The target is the C-type lectin domain of human C-type lectin domain family 14 member A. Its binding site combines a strand near the start of the domain, the face of a neighboring helix and the chain's final residue.

Target sequence: ASGACYSLHHATMKRQAAEEACILRGGALSTVRAGAELRAVLALLRAGPGPGGGSKDLLFWVALERRRSHCTLENEPLRGFSWLSSDPGGLESDTLQWVEEPQRSCTARRCAVLQATGGVEPAGWKEMRCHLRANGYLCKY

Starting minibinder, 73 residues: MKLKIKSIEVAKDEDEVIILVVEDEDGTNYAVVAPPPDKKEVKKGEPSNSDIEKVKELFRKKFKNPEFVLKVQ

A model of the two together, with the target as the first chain:
């Protein structure tokens, strides 16, 4: 986390396009691990456009997914999803909540987004099919 | 690239780090997690000029020719 840079983008696109966009910028689709990384992402959300106390949920792609052949793990904080990162792991003491429980599955790949309520308050993770469009994405450099 | 500083905060929970939010010319926001601040300067809750220079060095490693301008509210 120390020495890392993150950018938050408001551009509607599918998961793969978001991954490619981050790569073209010189980074990768971002993790949101506990500690300094989460705090940086929260600061980005607070800096976002729009009036405070907004009524719109925004969905941002993050590097969280459950790969094919991995099962939903209902008793785990990430429910069987994992962060896709080439960086060494940080401390994983806490994570955001799930806005709703992911659909149980052991076969299909599933992606996830960060849902931000009111423009500045993270609501948590949300399962989302990888071919759908989110409102934006988070890059890490 | 020109970067306008939007906010600076010191995170003191687990590890002391500086989190700086900047905005580029296109309106894109970036957050930078800088090395722990000089403890003498942190007493006021604001990063020192030395800490800001560390942020500039981090940007130079990752982005072309960053240029920081005065904070814009």
């Amino acid at each position: 986390a120390s020495g890392a840079c993150y950018s938050l983008h408001h551009a509607t696109m599918k998961r793969q396009a978001a991954e490619e966009a981050c790569i073209l910028r010189g980074g990768a689709l971002s993790t949101v691990r506990a500690g300094a990384e989460l705090r940086a992402v929260l600061a980005l959300l607070r800096a976002g456009p729009g009036p405070g106390g907004g009524s719109k949920d925004l969905l941002f792609w993050v590097a969280l997914e459950r790969r094919r052949s991995h099962c939903t793990l209902e008793n785990e904080p990430l429910r069987g999803f994992s962060w896709l990162s080439s960086d060494p792991g940080g401390l994983e003491s806490d994570t955001l909540q799930w806005v709703e429980e992911p659909q149980r599955s052991c076969t299909a790949r599933r992606c996830a987004v960060l849902q931000a309520t009111g423009g500045v308050e993270p609501a948590g993770w949300k399962e989302m099919r990888c071919h759908l469009r989110a409102n934006g994405y988070l890059c890490k450099y | 690239m020109k970067l306008k500083i939007k906010s600076i905060e010191v995170a003191k929970d687990e590890d002391e780090v500086i989190i700086l939010v900047v905005e580029d010319e296109d309106g894109t926001n970036y957050a930078v997690v800088a090395p722990p601040p000089d403890k003498k300067e942190v007493k006021k809750g604001e990063p020192s000029n030395s800490d800001i220079e560390k942020v500039k060095e981090l940007f130079r490693k990752k982005f072309k020719n960053p240029e920081f301008v005065l904070k814009v509210q």

The binder's third strand pairs with the target backbone at Gly3, Ala4, Tyr6 and Leu8. Its first two strands meet the target helix from Ala36 to Ala47, while its own helix and the following loop cover target Cys5 and Tyr141.

All structures and binding effects here are computed, and only experiments could confirm them. Each round makes one or more swaps in the incumbent, the best binder so far.

## Round 1

What does Ala31Phe, in the third strand, do to predicted affinity?

Result: Predicted affinity decreases, and the starting design stays. Phenylalanine keeps alanine's backbone hydrogen bond to target Tyr6 and its packing against Ala40 and Leu44, and adds packing with Tyr6, Val41 and Leu138. However, other binder residues lose contacts with target Arg39, Arg46 and Ala47, suggesting that the bulky ring disturbs the fit along the helix.

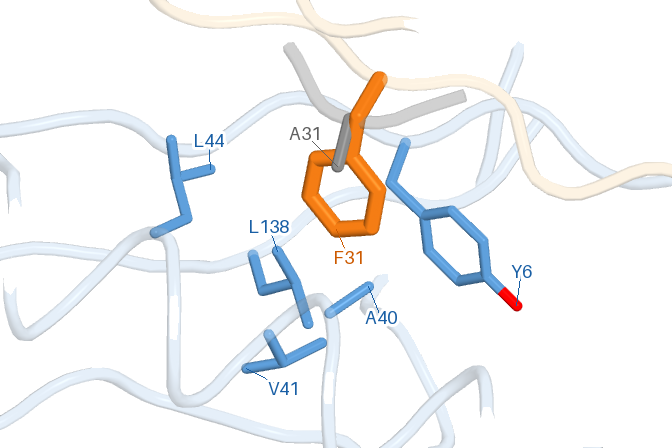
Ala31Phe, with the old side chain gray, the new one orange, and target Tyr6, Ala40, Val41, Leu44 and Leu138 blue. Here and below, any dashes link polar atoms that lie close in one sampled model; the text follows the consensus of the predictions, so the two can differ.

## Round 2

How does Lys61Glu, a charge reversal in the binder's helix, fare?

Result: Predicted binding is essentially unchanged, so the swap is dropped. Neither side chain makes lasting contact with the target, which probably explains the indifference to charge.

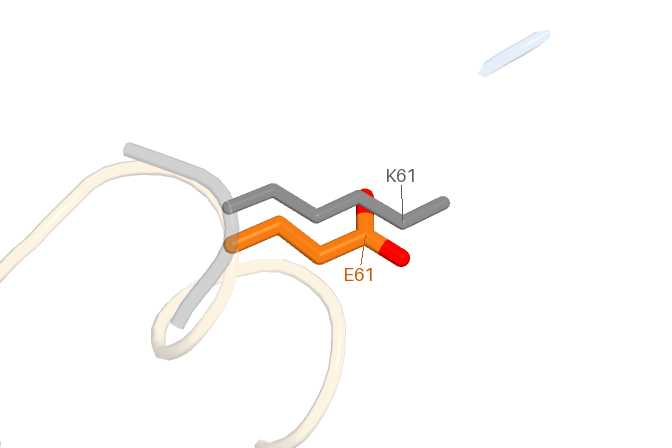
Lys61Glu, with no target residue near enough to draw.

## Round 3

What follows from Val33Ile, in the third strand?

Result: The calculation shows no clear preference, and valine stays. Isoleucine preserves the backbone bonds to target Gly3 and Ala4 and extends the packing from Ala1 to Tyr6, Ala36 and Ala40. The extra carbon apparently fits without adding much.

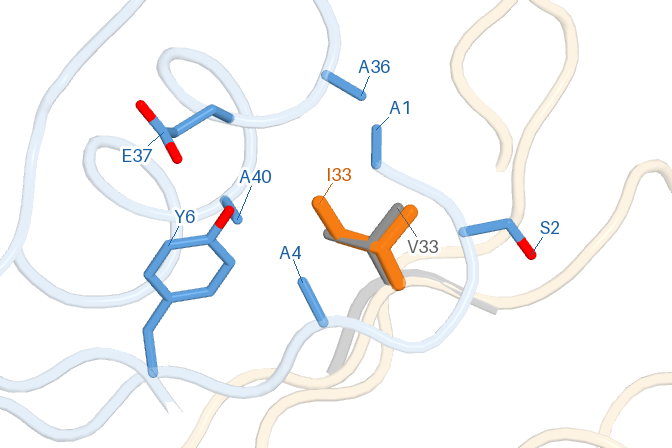
Val33Ile beside target Ala1, Ala4, Tyr6, Ala36 and Ala40.

## Round 4

How does Thr28Ile + Phe63Leu + Gln73Asn, at one third-strand and two loop positions, compare?

Result: Predicted affinity holds about level, and the incumbent stands. Ile28 rests against target His9, which threonine only grazed. Leu63 keeps phenylalanine's contact with target Tyr141 but loses Cys5, and binder position 73 stays disengaged. The effects may be small or may cancel.

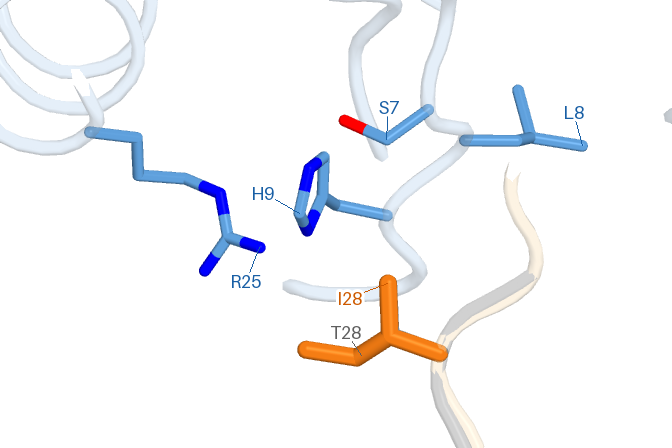
Thr28Ile near target Ser7, Leu8, His9 and Arg25.

## Round 5

What happens with Val17Tyr + Val22Ala + Leu58Glu, spanning the second strand and the helix?

Result: The design is predicted to bind more tightly and becomes the incumbent. Where valine touched only target Ala36, Tyr17 also hydrogen-bonds to that residue's backbone and lies against Arg39. Glu58 retains leucine's packing on target Gly3 and adds a hydrogen bond to its backbone. Binder position 22 has no persistent contact either way. The new polar contacts plausibly help, but no single swap can be credited.

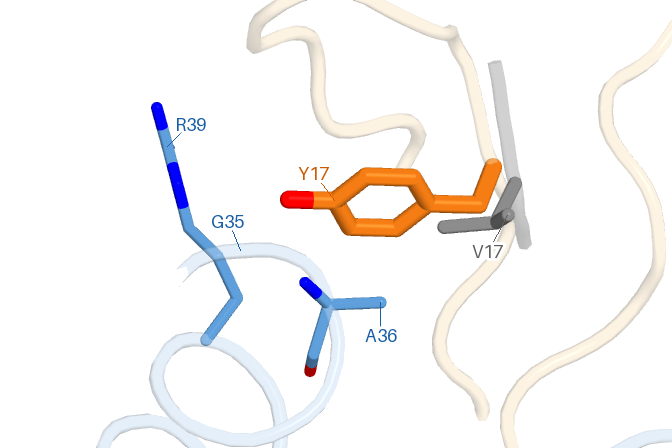
Val17Tyr with target Gly35, Ala36 and Arg39.

## Round 6

How does the loop swap Asp13Gln fare?

Result: It is a predicted gain and is carried forward. Aspartate's salt bridge to target Arg39 disappears, and glutamine finds no steady partner. Binder Val33 gains packing with target Ala1 and Ala4, but polar links to target Ala36, Arg46 and Ala47 are lost. These contacts do not explain the gain.

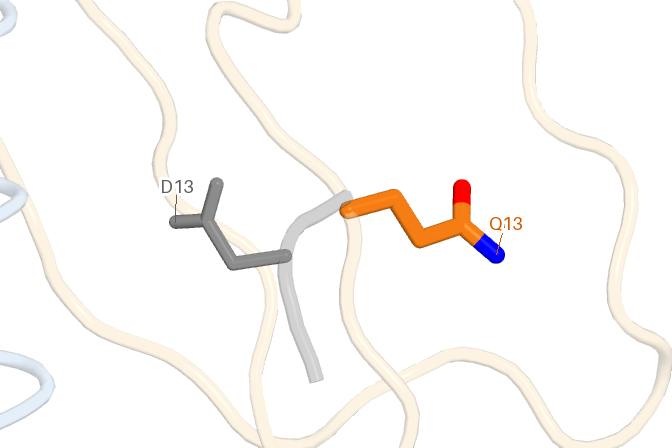
Asp13Gln, with the old binder overlaid on the new pose and no target residue within drawing range.

## Round 7

What is the effect of Val32Phe, in the third strand?

Result: The calculation disfavors it, so valine stays. Valine only brushed target Ala4 and Cys5, whereas the ring settles against Cys5. Next door, binder Val33 loses its packing with target Ala1, Ala4 and Ala36, which may outweigh the contacts regained by the binder's first strand.

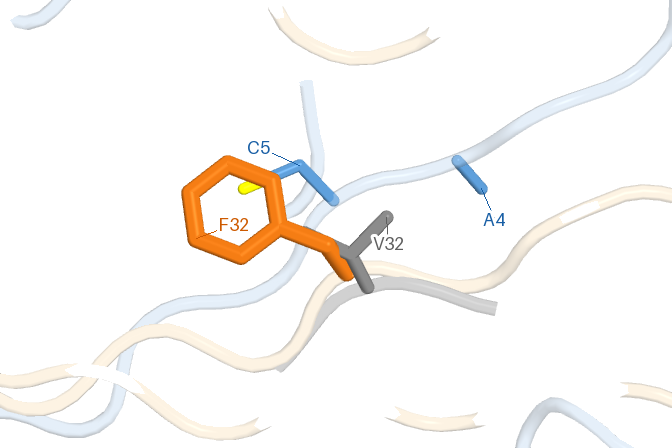
Val32Phe next to target Ala4 and Cys5.

## Round 8

How does Val33Leu + Phe59Val + Phe63Leu, across the third strand, helix and following loop, compare?

Result: It brings a large predicted loss and is discarded. Leu33 loses valine's backbone bond to target Gly3 and its packing with Ala1 and Ala4. Both smaller replacements for phenylalanine lose touch with target Cys5. Weakening the strand pairing and the nonpolar cover together may be the cause, though Phe63Leu was tolerated in the round 4 combination.

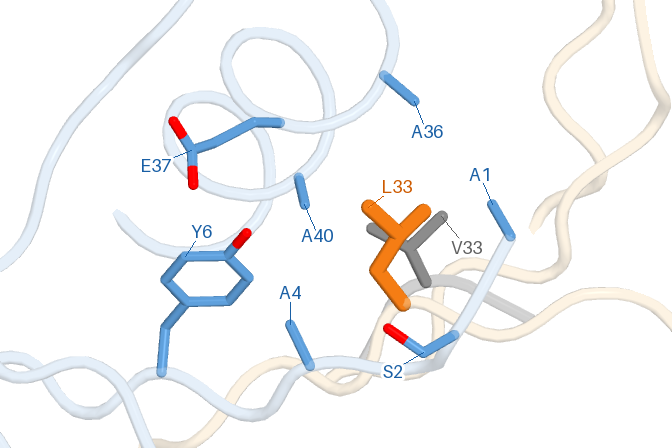
Val33Leu among target Ala1, Ala4, Tyr6, Ala36 and Ala40.

## Round 9

What comes of Tyr17Phe + Ala31Val + Lys62Met, in two strands and the helix?

Result: Predicted affinity decreases sharply, and the incumbent remains. Phe17 still meets target Ala36 and Arg39. Val31 adds packing with target Tyr6, while nearby binder Val33 loses its backbone bond to target Gly3. Met62 cannot make lysine's side-chain hydrogen bonds to the target backbone at Gly3 and Tyr141. Crowding at 31 and lost polarity at 62 could both contribute.

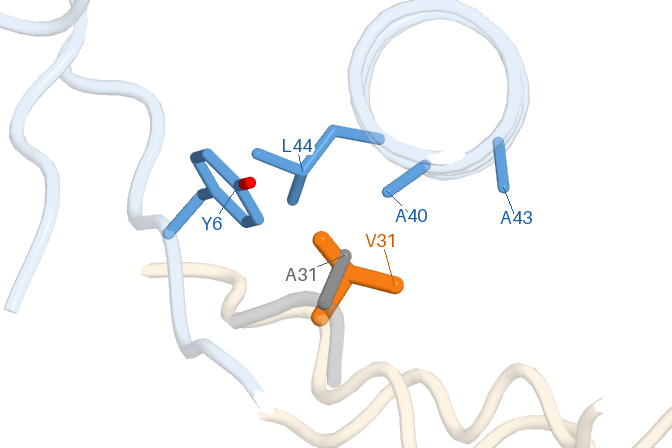
Ala31Val facing target Tyr6, Ala40, Ala43 and Leu44.

## Round 10

How does the calculation treat Pro35Asn, in a loop?

Result: It is roughly neutral, and proline is retained. Proline sits against target Ser2, which asparagine scarcely reaches, so that contact seems to matter little by itself.

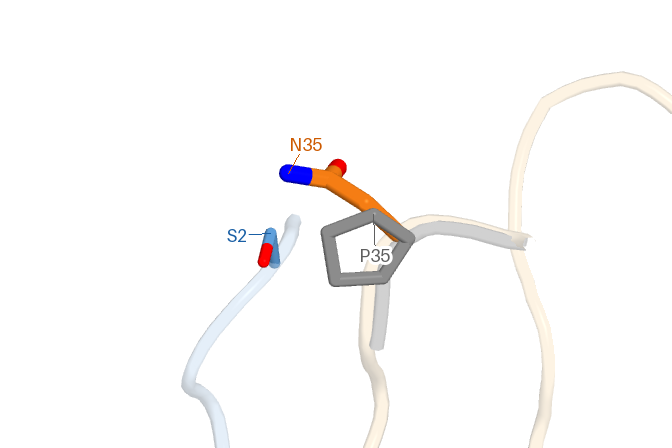
Pro35Asn beside target Ser2.

## Round 11

What does Lys62Leu, in the helix, do?

Result: The variant is predicted to bind more weakly and is set aside. Leucine still touches target Cys5 but gives up the packing with Tyr141 and the hydrogen bonds to the Gly3 and Tyr141 backbones. A purely nonpolar side chain may be a poor match for those polar groups.

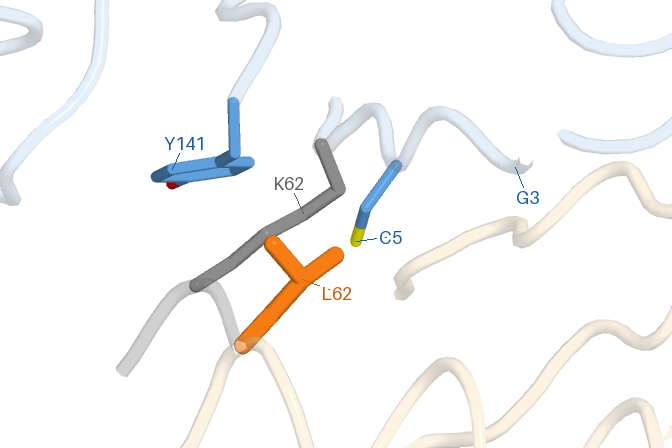
Lys62Leu with target Gly3, Cys5 and Tyr141.

## Round 12

How does Met1Ile + Val33Ala + Phe63Glu, in two strands and a loop, fare?

Result: The calculation strongly disfavors it, and nothing is kept. Ile1 loses methionine's contact with target Arg25. Ala33 sheds valine's packing and keeps only the backbone bond to target Ala4, while Glu63 abandons target Cys5 and Tyr141. The binder also shifts position, consistent with losing several nonpolar supports at once.

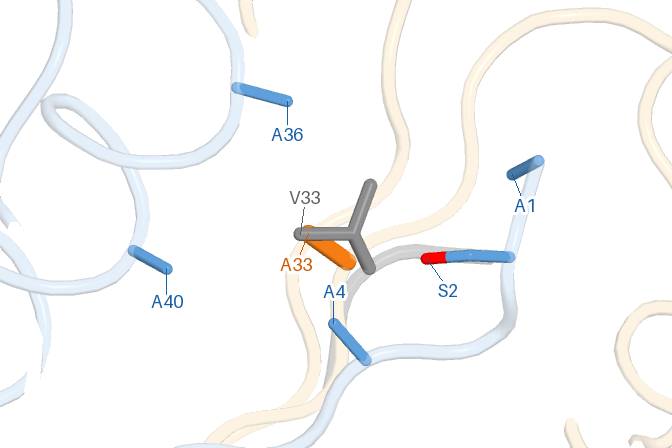
Val33Ala near target Ala1, Ser2, Ala4, Ala36 and Ala40.

## Round 13

What follows from Lys62Gln, in the helix?

Result: Predicted binding is about the same, so lysine stays. Glutamine loses the hydrogen bonds and the contact with target Cys5 but still packs against Tyr141. Lysine's charge and hydrogen bonds thus look dispensable, and the contrast with leucine points instead to polarity or the Tyr141 contact.

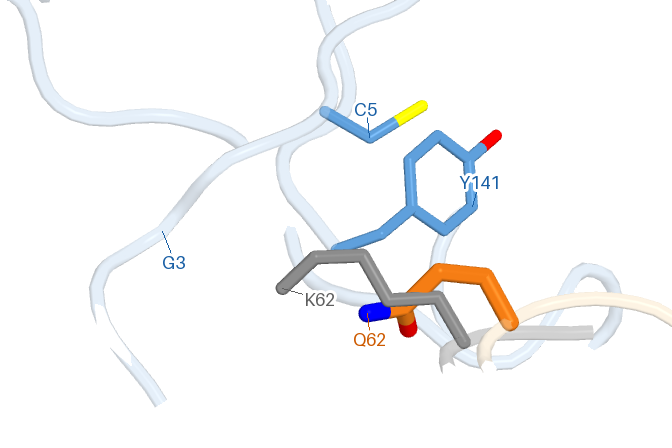
Lys62Gln with target Gly3, Cys5 and Tyr141.

## Round 14

What happens with Ile19Glu + Val33Ala + Lys62Arg, in two strands and the helix?

Result: The predicted loss is large, leaving the incumbent in place. Glu19 trades isoleucine's packing on target Arg39 and Ala40 for contact with Ala43 and a salt bridge to Arg46. Ala33 again loses the backbone bond to target Gly3, while Arg62 preserves lysine's hydrogen bonds. Removing two branched, nonpolar side chains is a likely cause, though neither swap is tested alone.

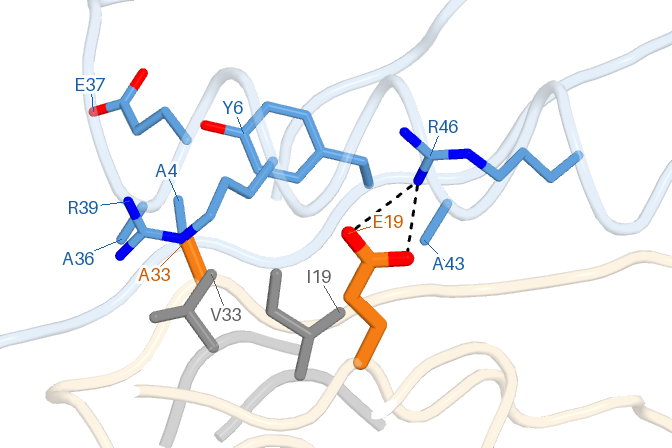
Val33Ala and Ile19Glu with target Ala4, Ala36, Arg39, Ala43 and Arg46.

## Round 15

How does Ala11Ser + Asp15Glu + Lys62His, in the first strand, a loop and the helix, compare?

Result: Predicted affinity increases, and all three swaps join the incumbent. Aspartate had no stable contact, but the longer Glu15 reaches target Gly35, hydrogen-bonds to the Ala36 backbone and forms a salt bridge with Arg39. Ser11 loses a faint touch on target Ala43, and His62, like glutamine, keeps only the packing with target Tyr141. An acid suits both an arginine and the start of a helix, so Glu15 may help, but its share is not isolated.

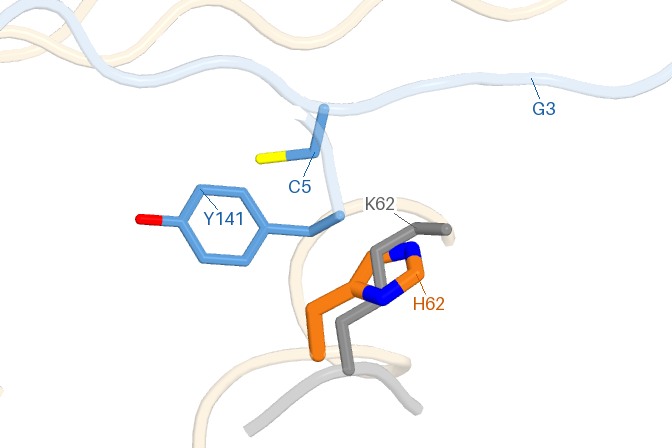
Lys62His with target Gly3, Cys5 and Tyr141.

## Round 16

What comes of Lys6Arg + Glu15Tyr + Ala31Leu, in two strands and a loop?

Result: The design is predicted to bind far more weakly and is dropped. Arg6 loses lysine's hydrogen bond to the target Ala47 backbone, and Tyr15 forfeits all of glutamate's contacts. Leu31 adds packing with target Tyr6, Ala40 and Val41, yet the binder's second strand loses contacts with target Arg39 and Ala43. As in round 1, bulk at 31 may unsettle the fit along the helix.

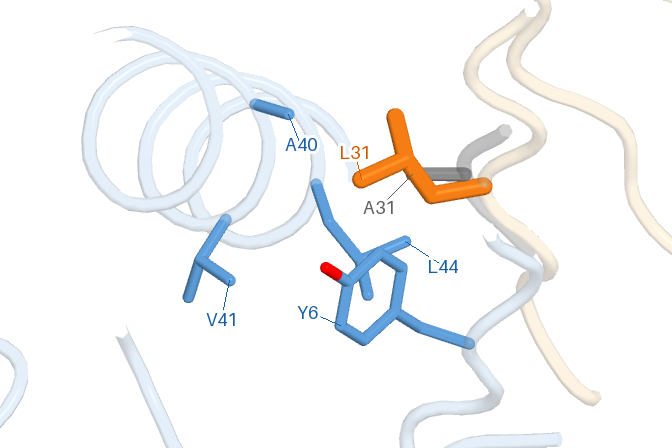
Ala31Leu facing target Tyr6, Ala40, Val41 and Leu44.

## What the predictions favor

The best design comes from round 15 and is predicted to bind far more tightly than the start, with a confidently modelled interface. It carries Ala11Ser + Asp13Gln + Asp15Glu + Val17Tyr + Val22Ala + Leu58Glu + Lys62His.

Final sequence: MKLKIKSIEVSKQEEEYIILVAEDEDGTNYAVVAPPPDKKEVKKGEPSNSDIEKVKEEFRKHFKNPEFVLKVQ

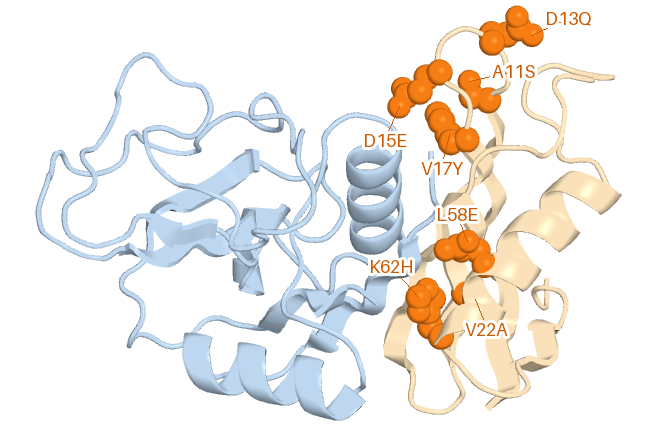
The final complex, with the target pale blue, the binder pale orange and side chains that differ from the start as orange spheres.

The predictions favor a binder strand whose positions 29, 31 and 33 pair with target Leu8, Tyr6 and Ala4. They prefer small alanine at 31, valine over phenylalanine at 32, and a beta-branched valine or isoleucine at 33. Along the target helix, the favored binder combines acidic Glu15 and aromatic Tyr17 near target Ala36 and Arg39 with nonpolar Ile19 and Val21. Over target Cys5 and Tyr141, it keeps phenylalanines at 59 and 63 and a polar residue at 62.

The choices to avoid are extra bulk at binder positions 31 and 32, even when it adds contacts, and a nonpolar side chain at 62. Alanine or leucine at 33 and glutamate at 19 or 63 also look unfavorable, although that evidence comes only from combined swaps.